# Reading a nanobody interface one mutation at a time

The target is the FAD-binding FR-type domain-containing protein from Myxococcia.

Target sequence: MSSGPLNAQLTSVSPVSGDVSDLRFAMVSPPRLAFEPGQFVTLAVGTDAAGQPIRRSYSLANLTRRGDELRLLIKLLPDGAASDFFGHLAPGAEVYLTGPHGFFTLDAAHAGDVVFAVTGTGLAPVLPMLDELADRPRTGRRLLFWGLRSEADIFIREELEALCARAGAELRLHLSQPGPAWPGGGGRIVQPVLQALPTLEAPTFYMVGNGAMIRELKQSLIDLGVNRKKQIRTEAFFD

Starting nanobody, numbered sequentially from its first residue: QVQLQESGGGLVQPGGSLRLSCAASGTIVGSLYMGWYRQAPGKERELVASINLLGDDRYAESVEGRFTISRDNVKNTLYLQMNSLKPEDTAMYYCRDEVTESWGQGTQVTVSS

Here is the predicted structure of the unmutated complex.
């Protein structure tokens, strides 16, 4: 199955935190994008000083697998090419992209528990994975560890809680710099995942986000006997 | 444009080994989100092995335990070590840069006695 050039039209832009925006696109050509949960698309967001395209890749954050709408959850850093590109787009604008791409996809079957360990916008590819899991028979527990810095960085929480309820997934939100009234978990998510490990049965781990978190968690799980090739799936953000 | 060139194919007996290489060059230097594909006569190309930016490797069920994908970030080269080769592994093998969707020209692997 090959990917090719795609044309989509921006239908909405909604800020969902101070630096994350929820962008929705209607597919134009093709009218539907066939994708697997976890895959990403790539856009040209500018040109560099040598006149070459600057490309950025974004995981599909769709809540359904229909594919006539694309959803991207984008963290925009100040003064970046992506910030400039998306900041000048208005609903109705057409974009060209390629995809779907990527090998970080939900396994066809699981032996037991399923664990998602994500930071920041690493949540994005997990949304369609949870939607697909909601339609599958349970093979064990489903856990989502989501690491963020503070309460102001939380986005789409109500939507995520509803999706987790549909998928039978337990959401564990951890803030590394919470305010004093925060009732949830503190600190980074590596330690909570490791603390859960002895209670898990035949787990498969999906990890997305901060590279340092992924390296640390992956190595710690391997040191504790988790089989890297059978049980651990990772993805990092591009560019 | 990324340019990809495969090498290392050839004729080998069943149970033998080969190591394929894919040299990447061009404007997207260091793009290592890549895969090895194969196409037997009359069949569609199929993904055999892939490697992501974090170095995580994945394999088709038919080759798992026998093939190993790896990369050398300094040389911008992707490798496929193929062990315990079987006649059904006979195919043209291609590397692909998944982000730019660029393909190499392919290298033939033939497993026969």
């Amino acid at each position: 199955m090959s990917s090719g050039p795609l044309n989509a039209q921006l239908t909405s832009v909604s800020p969902v935190s101070g630096d994350v925006s929820d962008l929705r696109f209607a597919m134009v050509s093709p009218p539907r994008l066939a994708f697997e949960p976890g895959q990403f698309v790539t856009l040209a967001v500018g040109t560099d000083a040598a006149g070459q395209p600057i490309r950025r890749s974004y995981s599909l954050a769709n809540l359904t697998r229909r594919g006539d709408e694309l959803r991207l959850l984008i963290k925009l850093l100040p003064d970046g090419a992506a910030s400039d590109f998306f900041g000048h787009l208005a609903p109705g604008a057409e974009v060209y992209l390629t995809g779907p791409h990527g090998f970080f996809t939900l396994d066809a079957a699981h032996a037991g528990d399923v664990v998602f360990a994500v930071t920041g916008t690493g949540l994005a590819p997990v949304l369609p994975m949870l939607d697909e899991l909601a339609d599958r028979p349970r093979t064990g527990r489903r856990l989502l560890f989501w690491g963020l810095r503070s309460e102001a960085d939380i986005f789409i929480r109500e939507e995520l809680e509803a999706l987790c309820a549909r998928a039978g997934a337990e959401l564990r939100l951890h803030l590394s710099q919470p305010g004093p009234a925060w009732p949830g978990g503190g600190g980074r998510i590596v330690q909570p995942v490791l603390q859960a490990l002895p209670t898990l049965e035949a787990p498969t781990f999906y990890m997305v986000g901060n590279g340092a978190m992924i390296r640390e968690l992956k190595q710690s799980l391997i040191d504790l006997g988790v089989n890297r090739k059978k049980q651990i799936r990772t993805e990092a953000f591009f560019d | 444009q990324v340019q990809l060139q495969e090498s290392g194919g050839g004729l080998v007996q069943p149970g033998g080994s080969l190591r394929l290489s894919c040299a990447a060059s061009g404007t997207i230097v260091g793009s290592l989100y890549m895969g090895w594909y194969r196409q037997a006569p009359g069949k569609e190309r199929e993904l055999v092995a892939s490697i992501n930016l974090l170095g995580d490797d994945r394999y088709a069920e038919s080759v798992e335990g026998r093939f190993t994908i790896s990369r050398d970030n300094v040389k911008n080269t992707l490798y496929l070590q193929m062990n315990s080769l079987k006649p059904e592994d006979t195919a043209m093998y291609y590397c692909r840069d998944e982000v730019t969707e660029s393909w190499g020209q392919g290298t033939q692997v033939t497993v026969s006695s």

The structures and the binding effects described here were all computed; none of them was measured.

## 1. D56S

Binding to the target under D56S was predicted to be severely impaired compared with the starting design, which served as the first reference. D56 sits in CDR2, the nanobody's second binding loop. In the reference its side chain formed salt bridges with the target's K218 and R228, and hydrogen bonds with both the backbone and the side chain of T234. For the S56 mutant, the model could not settle on a reliable placement, so no replacement contacts can be described. Serine is polar but uncharged, and the loss of a negative charge facing two positive residues probably hurt. The starting design remained the reference.

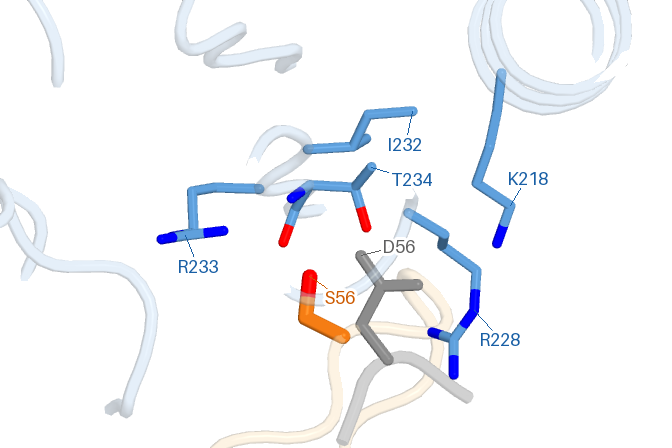
Close-up of D56S laid onto the earlier design's pose, with the old side chain in gray, the new one in orange, and the target's K218, R228, I232, R233 and T234 in blue. Throughout, dashed lines are the polar contacts of just the one model drawn; the text follows the consensus of the predictions, so the two can differ.

## 2. E98S

So here's the deal with the E98S mutant: it was predicted to bind the target far worse. E98 belongs to CDR3, the third binding loop. In the reference its backbone hydrogen-bonded to the target's H101, while its side chain lay against F103. The mutant's predicted position was too uncertain to show what S98 would touch. Serine has the same backbone as glutamate, so it could in principle make the same bond to H101, and the contacts alone do not account for such a large loss. The reference did not change.

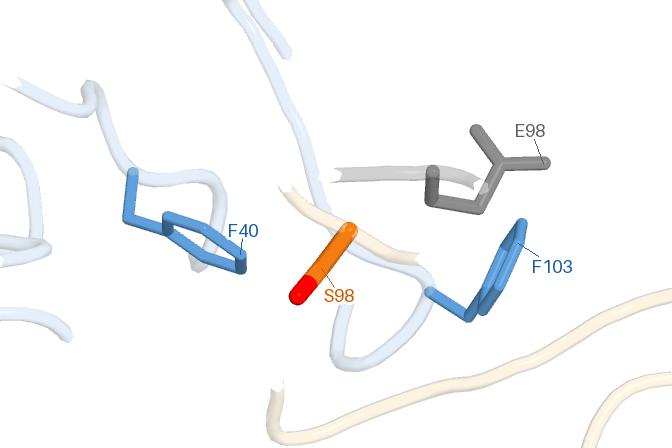
Close-up of E98S, with the target's F40 and F103.

## 3. R58G

With R58G, the binder was expected to hold the target far less firmly. R58, at the far end of CDR2, formed a salt bridge with the target's D107 in the reference. It also rested against R233, even though both residues are positively charged. Glycine has no side chain beyond a hydrogen, so it could offer neither the charge nor the contact surface. The model gave no trustworthy arrangement for the mutant. The likeliest reason for the loss is the missing positive charge opposite D107. The starting design was kept as the reference.

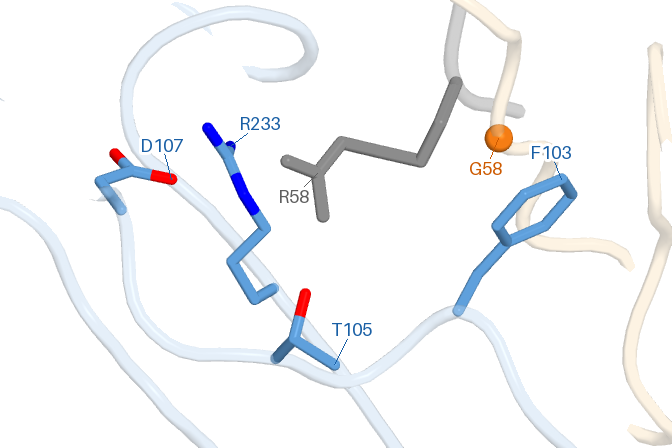
Close-up of R58G, with the target's F103, T105, D107 and R233.

## 4. D57P

Were D57P to be made, recognition of the target would deteriorate, according to the prediction, though not as drastically as in the previous mutants. D57 is the neighbor of D56 in CDR2, and in the reference it formed salt bridges with the target's R228 and K229. Proline carries no charge and cannot form either one. Where P57 would end up was not predicted with any confidence. As with D56S, the plausible reason is the loss of a negative charge beside positive target residues. The mutation was not carried forward.

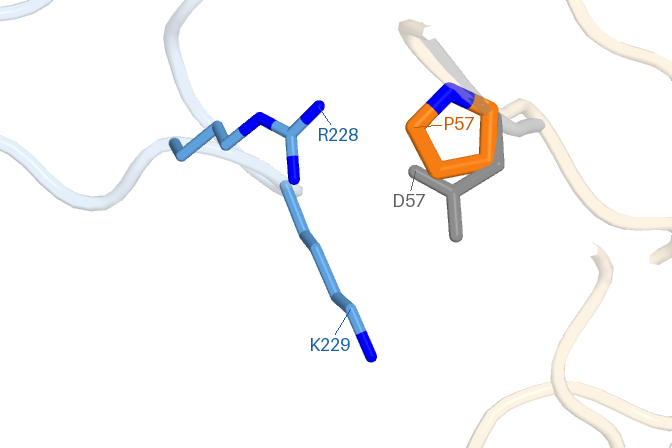
Close-up of D57P, with the target's R228 and K229.

## 5. T100L

Binding to the target under T100L was predicted to be improved. T100 is in CDR3, and in the reference it made no lasting contact with the target. After the mutation, L100 lay against the target's R55. Arginine ends in a charge, but much of its side chain is a hydrocarbon chain, and leucine's larger nonpolar surface may have found a partner there that threonine could not reach. The starting design with T100L became the new reference.

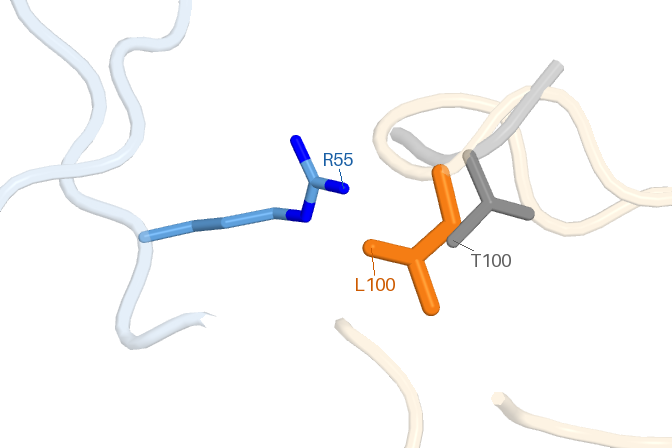
Close-up of T100L, with the target's R55.

## 6. L54V

So here's the deal with the L54V mutant: it was predicted to bind the target about the same. L54, in CDR2, touched the target's I214, T234, E235 and A236 in the reference. V54 kept all of these except I214. Elsewhere, the binder's N52 gained a hydrogen bond to E235, while the backbone of its Q1 lost one to Q52 on the target. Valine is also nonpolar and only slightly smaller than leucine, which probably explains why so little changed. With no predicted gain, L54 stayed in the reference.

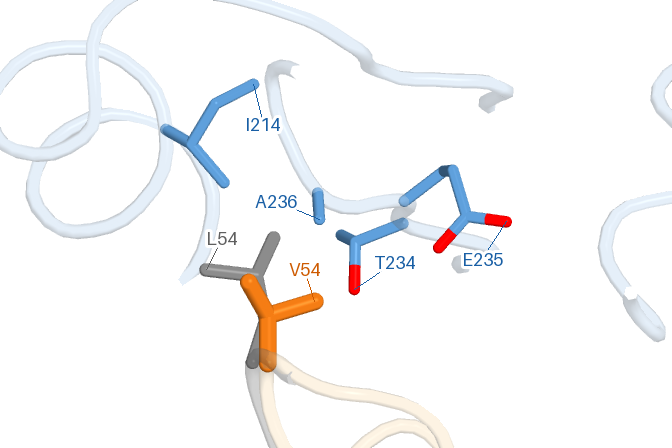
Close-up of L54V, with the target's I214, T234, E235 and A236.

## 7. E98L

With E98L, the binder was expected to hold the target less firmly. In the reference, the backbone of E98 hydrogen-bonded to the target's H101. That bond was gone in the mutant, and L98 came only marginally close to T42 and H101. Two hydrogen bonds appeared elsewhere, from the binder's N52 to T234 and from its E101 to T98. However, the binder's Y33 lost its contacts with G102 and F103, and L54 lost its contact with T234. The loss of Y33's aromatic contact with F103 may have outweighed the new bonds. E98 was retained.

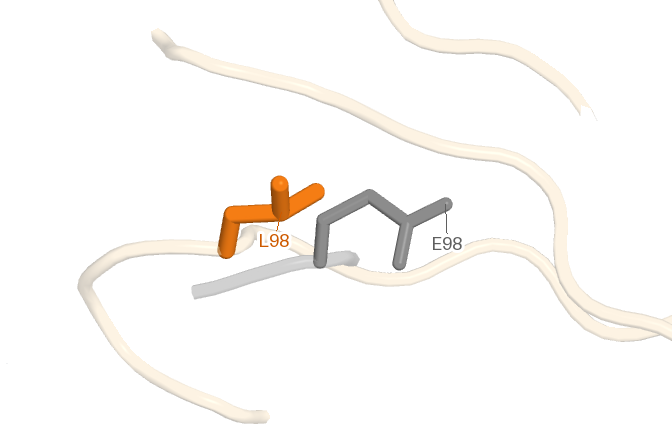
Close-up of E98L, where no target residue is close enough to be drawn.

## 8. L54K

Were L54K to be made, recognition of the target would deteriorate sharply, the model predicted. This is the CDR2 position where valine had been tolerated. In the reference, L54 was in contact with the target's I214, T234, E235 and A236. Lysine is long enough to reach them, but it ends in a positive charge, and the prediction found no dependable position for the mutant. Burying that charge against nonpolar residues such as I214 and A236 is probably costly, and the nearby E235 evidently did not make up for it in the prediction. The reference still carried L54.

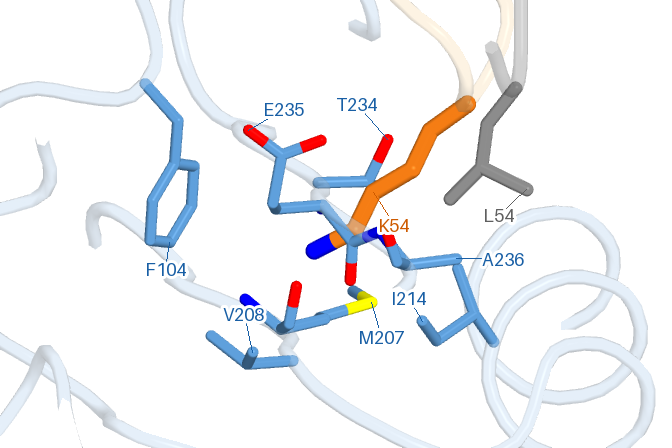
Close-up of L54K laid onto the earlier design's pose, with the target's F104, M207, V208, I214, T234, E235 and A236.

## 9. D56Y

Binding to the target under D56Y was predicted to be severely impaired. In this reference, the side chain of D56 hydrogen-bonded to the backbone of the target's T234; the salt bridges seen in the starting design were no longer listed. Tyrosine can form hydrogen bonds, but it is much bulkier than aspartate and has no negative charge. No firm placement emerged for the mutant. Serine, a small residue, had also failed here, so size cannot be the whole story. What the two replacements share is the loss of aspartate's charge, and that is the more likely reason. D56 stayed.

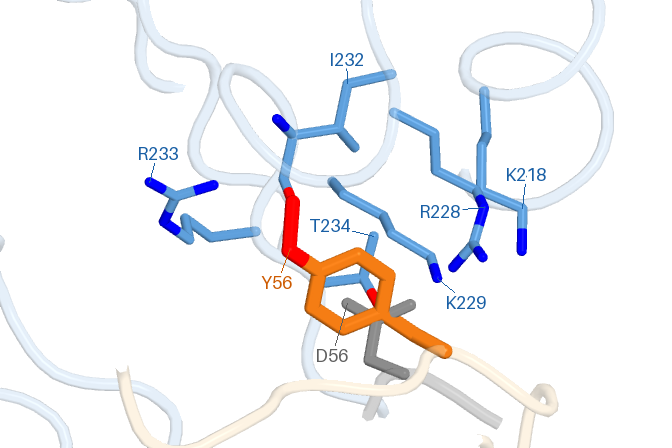
Close-up of D56Y, with the target's K218, R228, K229, I232, R233 and T234.

## 10. I51W

So here's the deal with the I51W mutant: it was predicted to bind the target far worse. I51 lies at the start of CDR2, and in the reference it made only slight contact with the target's F103. An aromatic residue near a phenylalanine might look attractive, but the model could not place the mutant convincingly. Tryptophan is far larger than isoleucine, and there may simply have been no room for it. With so little contact to begin with, that remains a tentative reading. I51 was kept in the reference.

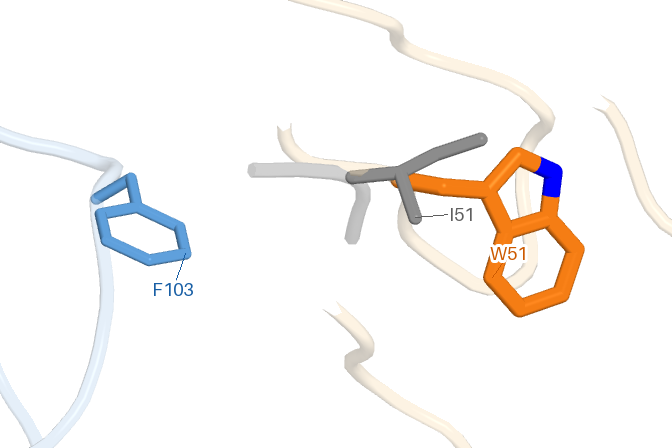
Close-up of I51W, with the target's F103.

## 11. N52F

With N52F, the binder was expected to hold the target far less firmly. N52 is a CDR2 residue whose side chain hydrogen-bonded to the backbone of the target's T234 in the reference. The side chain of phenylalanine cannot form such a bond, and it is considerably larger. The mutant's interface was not predicted clearly enough to describe. The bulky ring may not have fitted where the compact asparagine had been. The reference was unchanged.

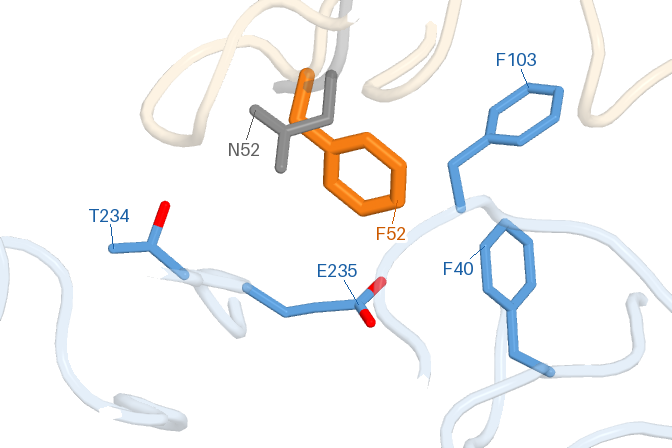
Close-up of N52F, with the target's F40, F103, T234 and E235.

## 12. V99Y

Were V99Y to be made, recognition of the target would deteriorate sharply, the model predicted. V99 sits in CDR3, and in the reference it nestled against the target's F40 and T42. Y99 lost both contacts and only grazed R55 and S57. The binder's N52 gained a hydrogen bond to T234, and its E101 gained one to H101. Against that, Q1 lost its backbone hydrogen bond to Q52, and L54 lost its contact with E235. Tyrosine was probably too large for the small space that valine had occupied. V99 remained in place.

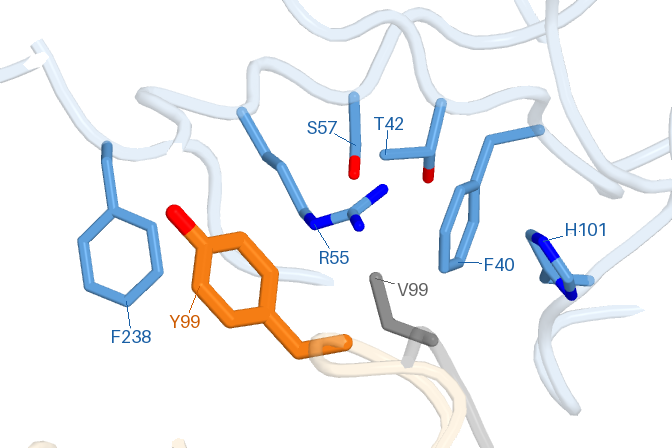
Close-up of V99Y, with the target's F40, T42, R55, S57, H101 and F238.

## 13. N52Y

Binding to the target under N52Y was predicted to be severely impaired. The reference contact was again the hydrogen bond from N52's side chain to the backbone of the target's T234. Unlike phenylalanine, tyrosine has a hydroxyl group that can form hydrogen bonds, yet this mutant could not be placed reliably either. A loss of polarity would therefore not explain both results. The shared feature is a large aromatic ring, so excess bulk is the more likely problem. Asparagine stayed at position 52.

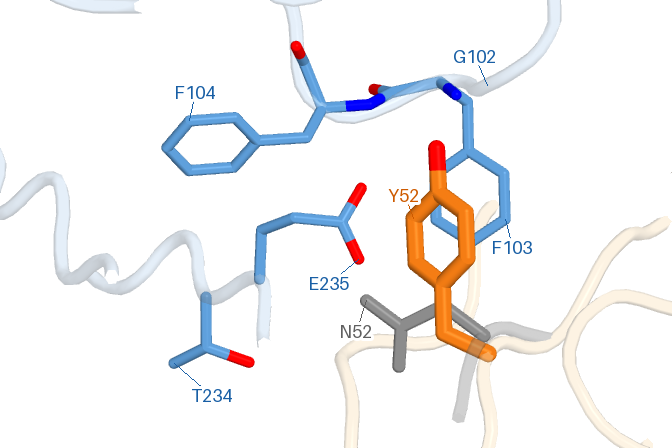
Close-up of N52Y laid onto the earlier design's pose, with the target's G102, F103, F104, T234 and E235.

## 14. E98S

So here's the deal with the E98S mutant, now tested with L100 already in the binder: it was predicted to bind the target far worse, just as it had in the starting design. The contact at stake was the backbone hydrogen bond from E98 to the target's H101. The model again gave no clear picture of how S98 would sit. Leucine and serine differ greatly in polarity, yet neither matched glutamate here, and the listed contacts do not show why. The reference kept E98.

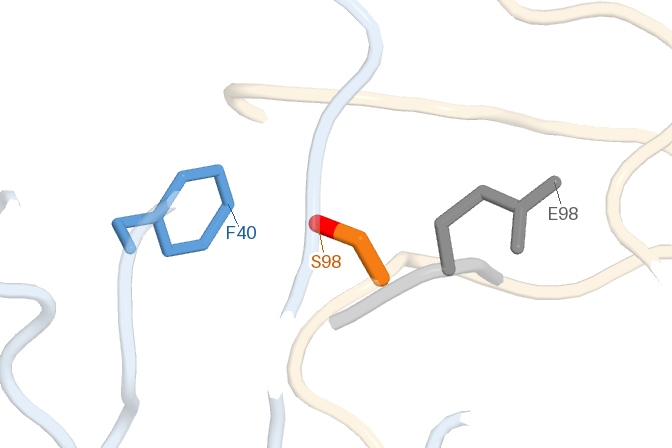
Close-up of E98S, with the target's F40.

## 15. G30L

With G30L, the binder was expected to hold the target more firmly. G30 is in CDR1, the first binding loop, and it had no steady contact with the target in the reference. L30 had none either. The one listed change was elsewhere, where the binder's D56 came to rest against the target's F103. Leucine is less flexible than glycine and might have steadied the loop, but the contacts do not demonstrate this, and the cause of the gain remains open. G30L joined T100L in the new reference.

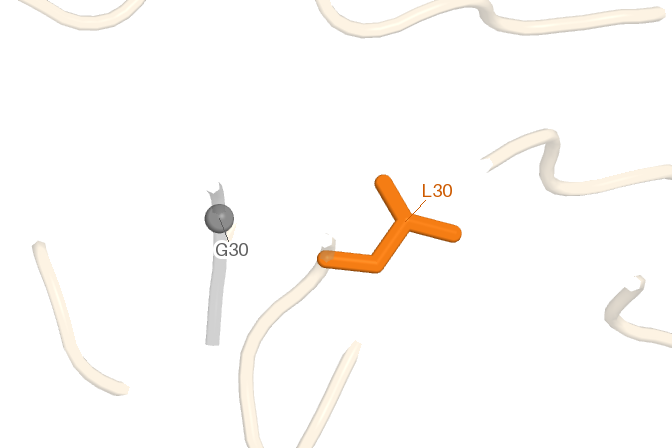
Close-up of G30L, where no target residue is close enough to be drawn.

## 16. Y33R

Were Y33R to be made, recognition of the target would deteriorate sharply, the model predicted. Y33, in CDR1, was one of the busiest residues in the reference. It touched the target's F40, G102, F103 and E235, and its side chain hydrogen-bonded to both E235 and the backbone of F103. Arginine could in principle pair with the negatively charged E235, but no credible placement was found for it. Its lack of an aromatic ring to set against F40 and F103 is the probable weakness. Y33 was kept.

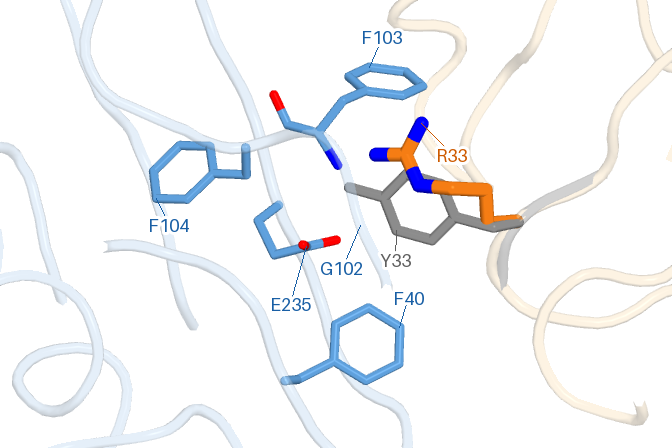
Close-up of Y33R laid onto the earlier design's pose, with the target's F40, G102, F103, F104 and E235.

## 17. L54M

Binding to the target under L54M was predicted to be improved. L54 had touched the target's I214, T234, E235 and A236, with a backbone hydrogen bond to K218. M54 kept that bond and its contacts with I214 and A236, gave up T234 and E235, and added G211 and R215. The binder's Y33 gained a side-chain hydrogen bond to the backbone of F104, while E98 lost its backbone bond to H101. Methionine is nonpolar like leucine but longer and more flexible, which may have helped it reach the added residues. L54M was carried forward.

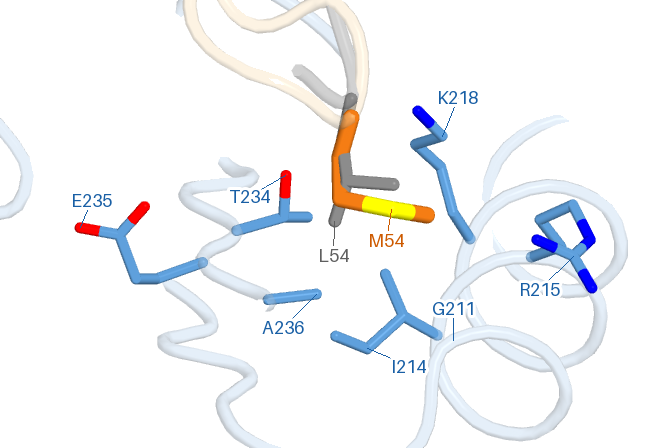
Close-up of L54M, with the target's G211, I214, R215, K218, T234, E235 and A236.

## What this target wants from a binder

The best design overall combined T100L, G30L and L54M, and its binding was predicted to be far better than that of the starting nanobody.

Final nanobody: QVQLQESGGGLVQPGGSLRLSCAASGTIVLSLYMGWYRQAPGKERELVASINLMGDDRYAESVEGRFTISRDNVKNTLYLQMNSLKPEDTAMYYCRDEVLESWGQGTQVTVSS

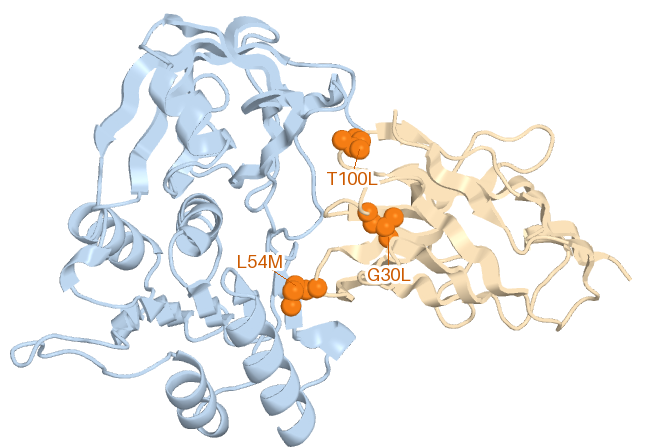
The whole final complex, with the target in pale blue, the binder in pale orange, and the side chains that differ from the start as orange spheres.

The predictions favor an aromatic residue at position 33, where tyrosine meets the target's F40 and F103 and also forms hydrogen bonds. They favor aspartate at 56 and 57, facing a region rich in positive charge and, at 56, bonding to T234. Arginine at 58 also looks valuable, although its partners shifted from D107 in the starting design to F103 in the final one.

Position 54 calls for a flexible, nonpolar side chain. Methionine did best, leucine and valine were about equal, and charged lysine was strongly disfavored. Position 52 favors compact, polar asparagine over large rings, and 99 favors small, nonpolar valine over tyrosine. Tryptophan is best avoided at 51.

Leucine helped at 100, probably through R55, and also at 30, for reasons the contacts leave unclear. Glutamate at 98 is worth keeping, since serine and leucine both did worse, but its role is unexplained: the final design no longer shows its bond to H101.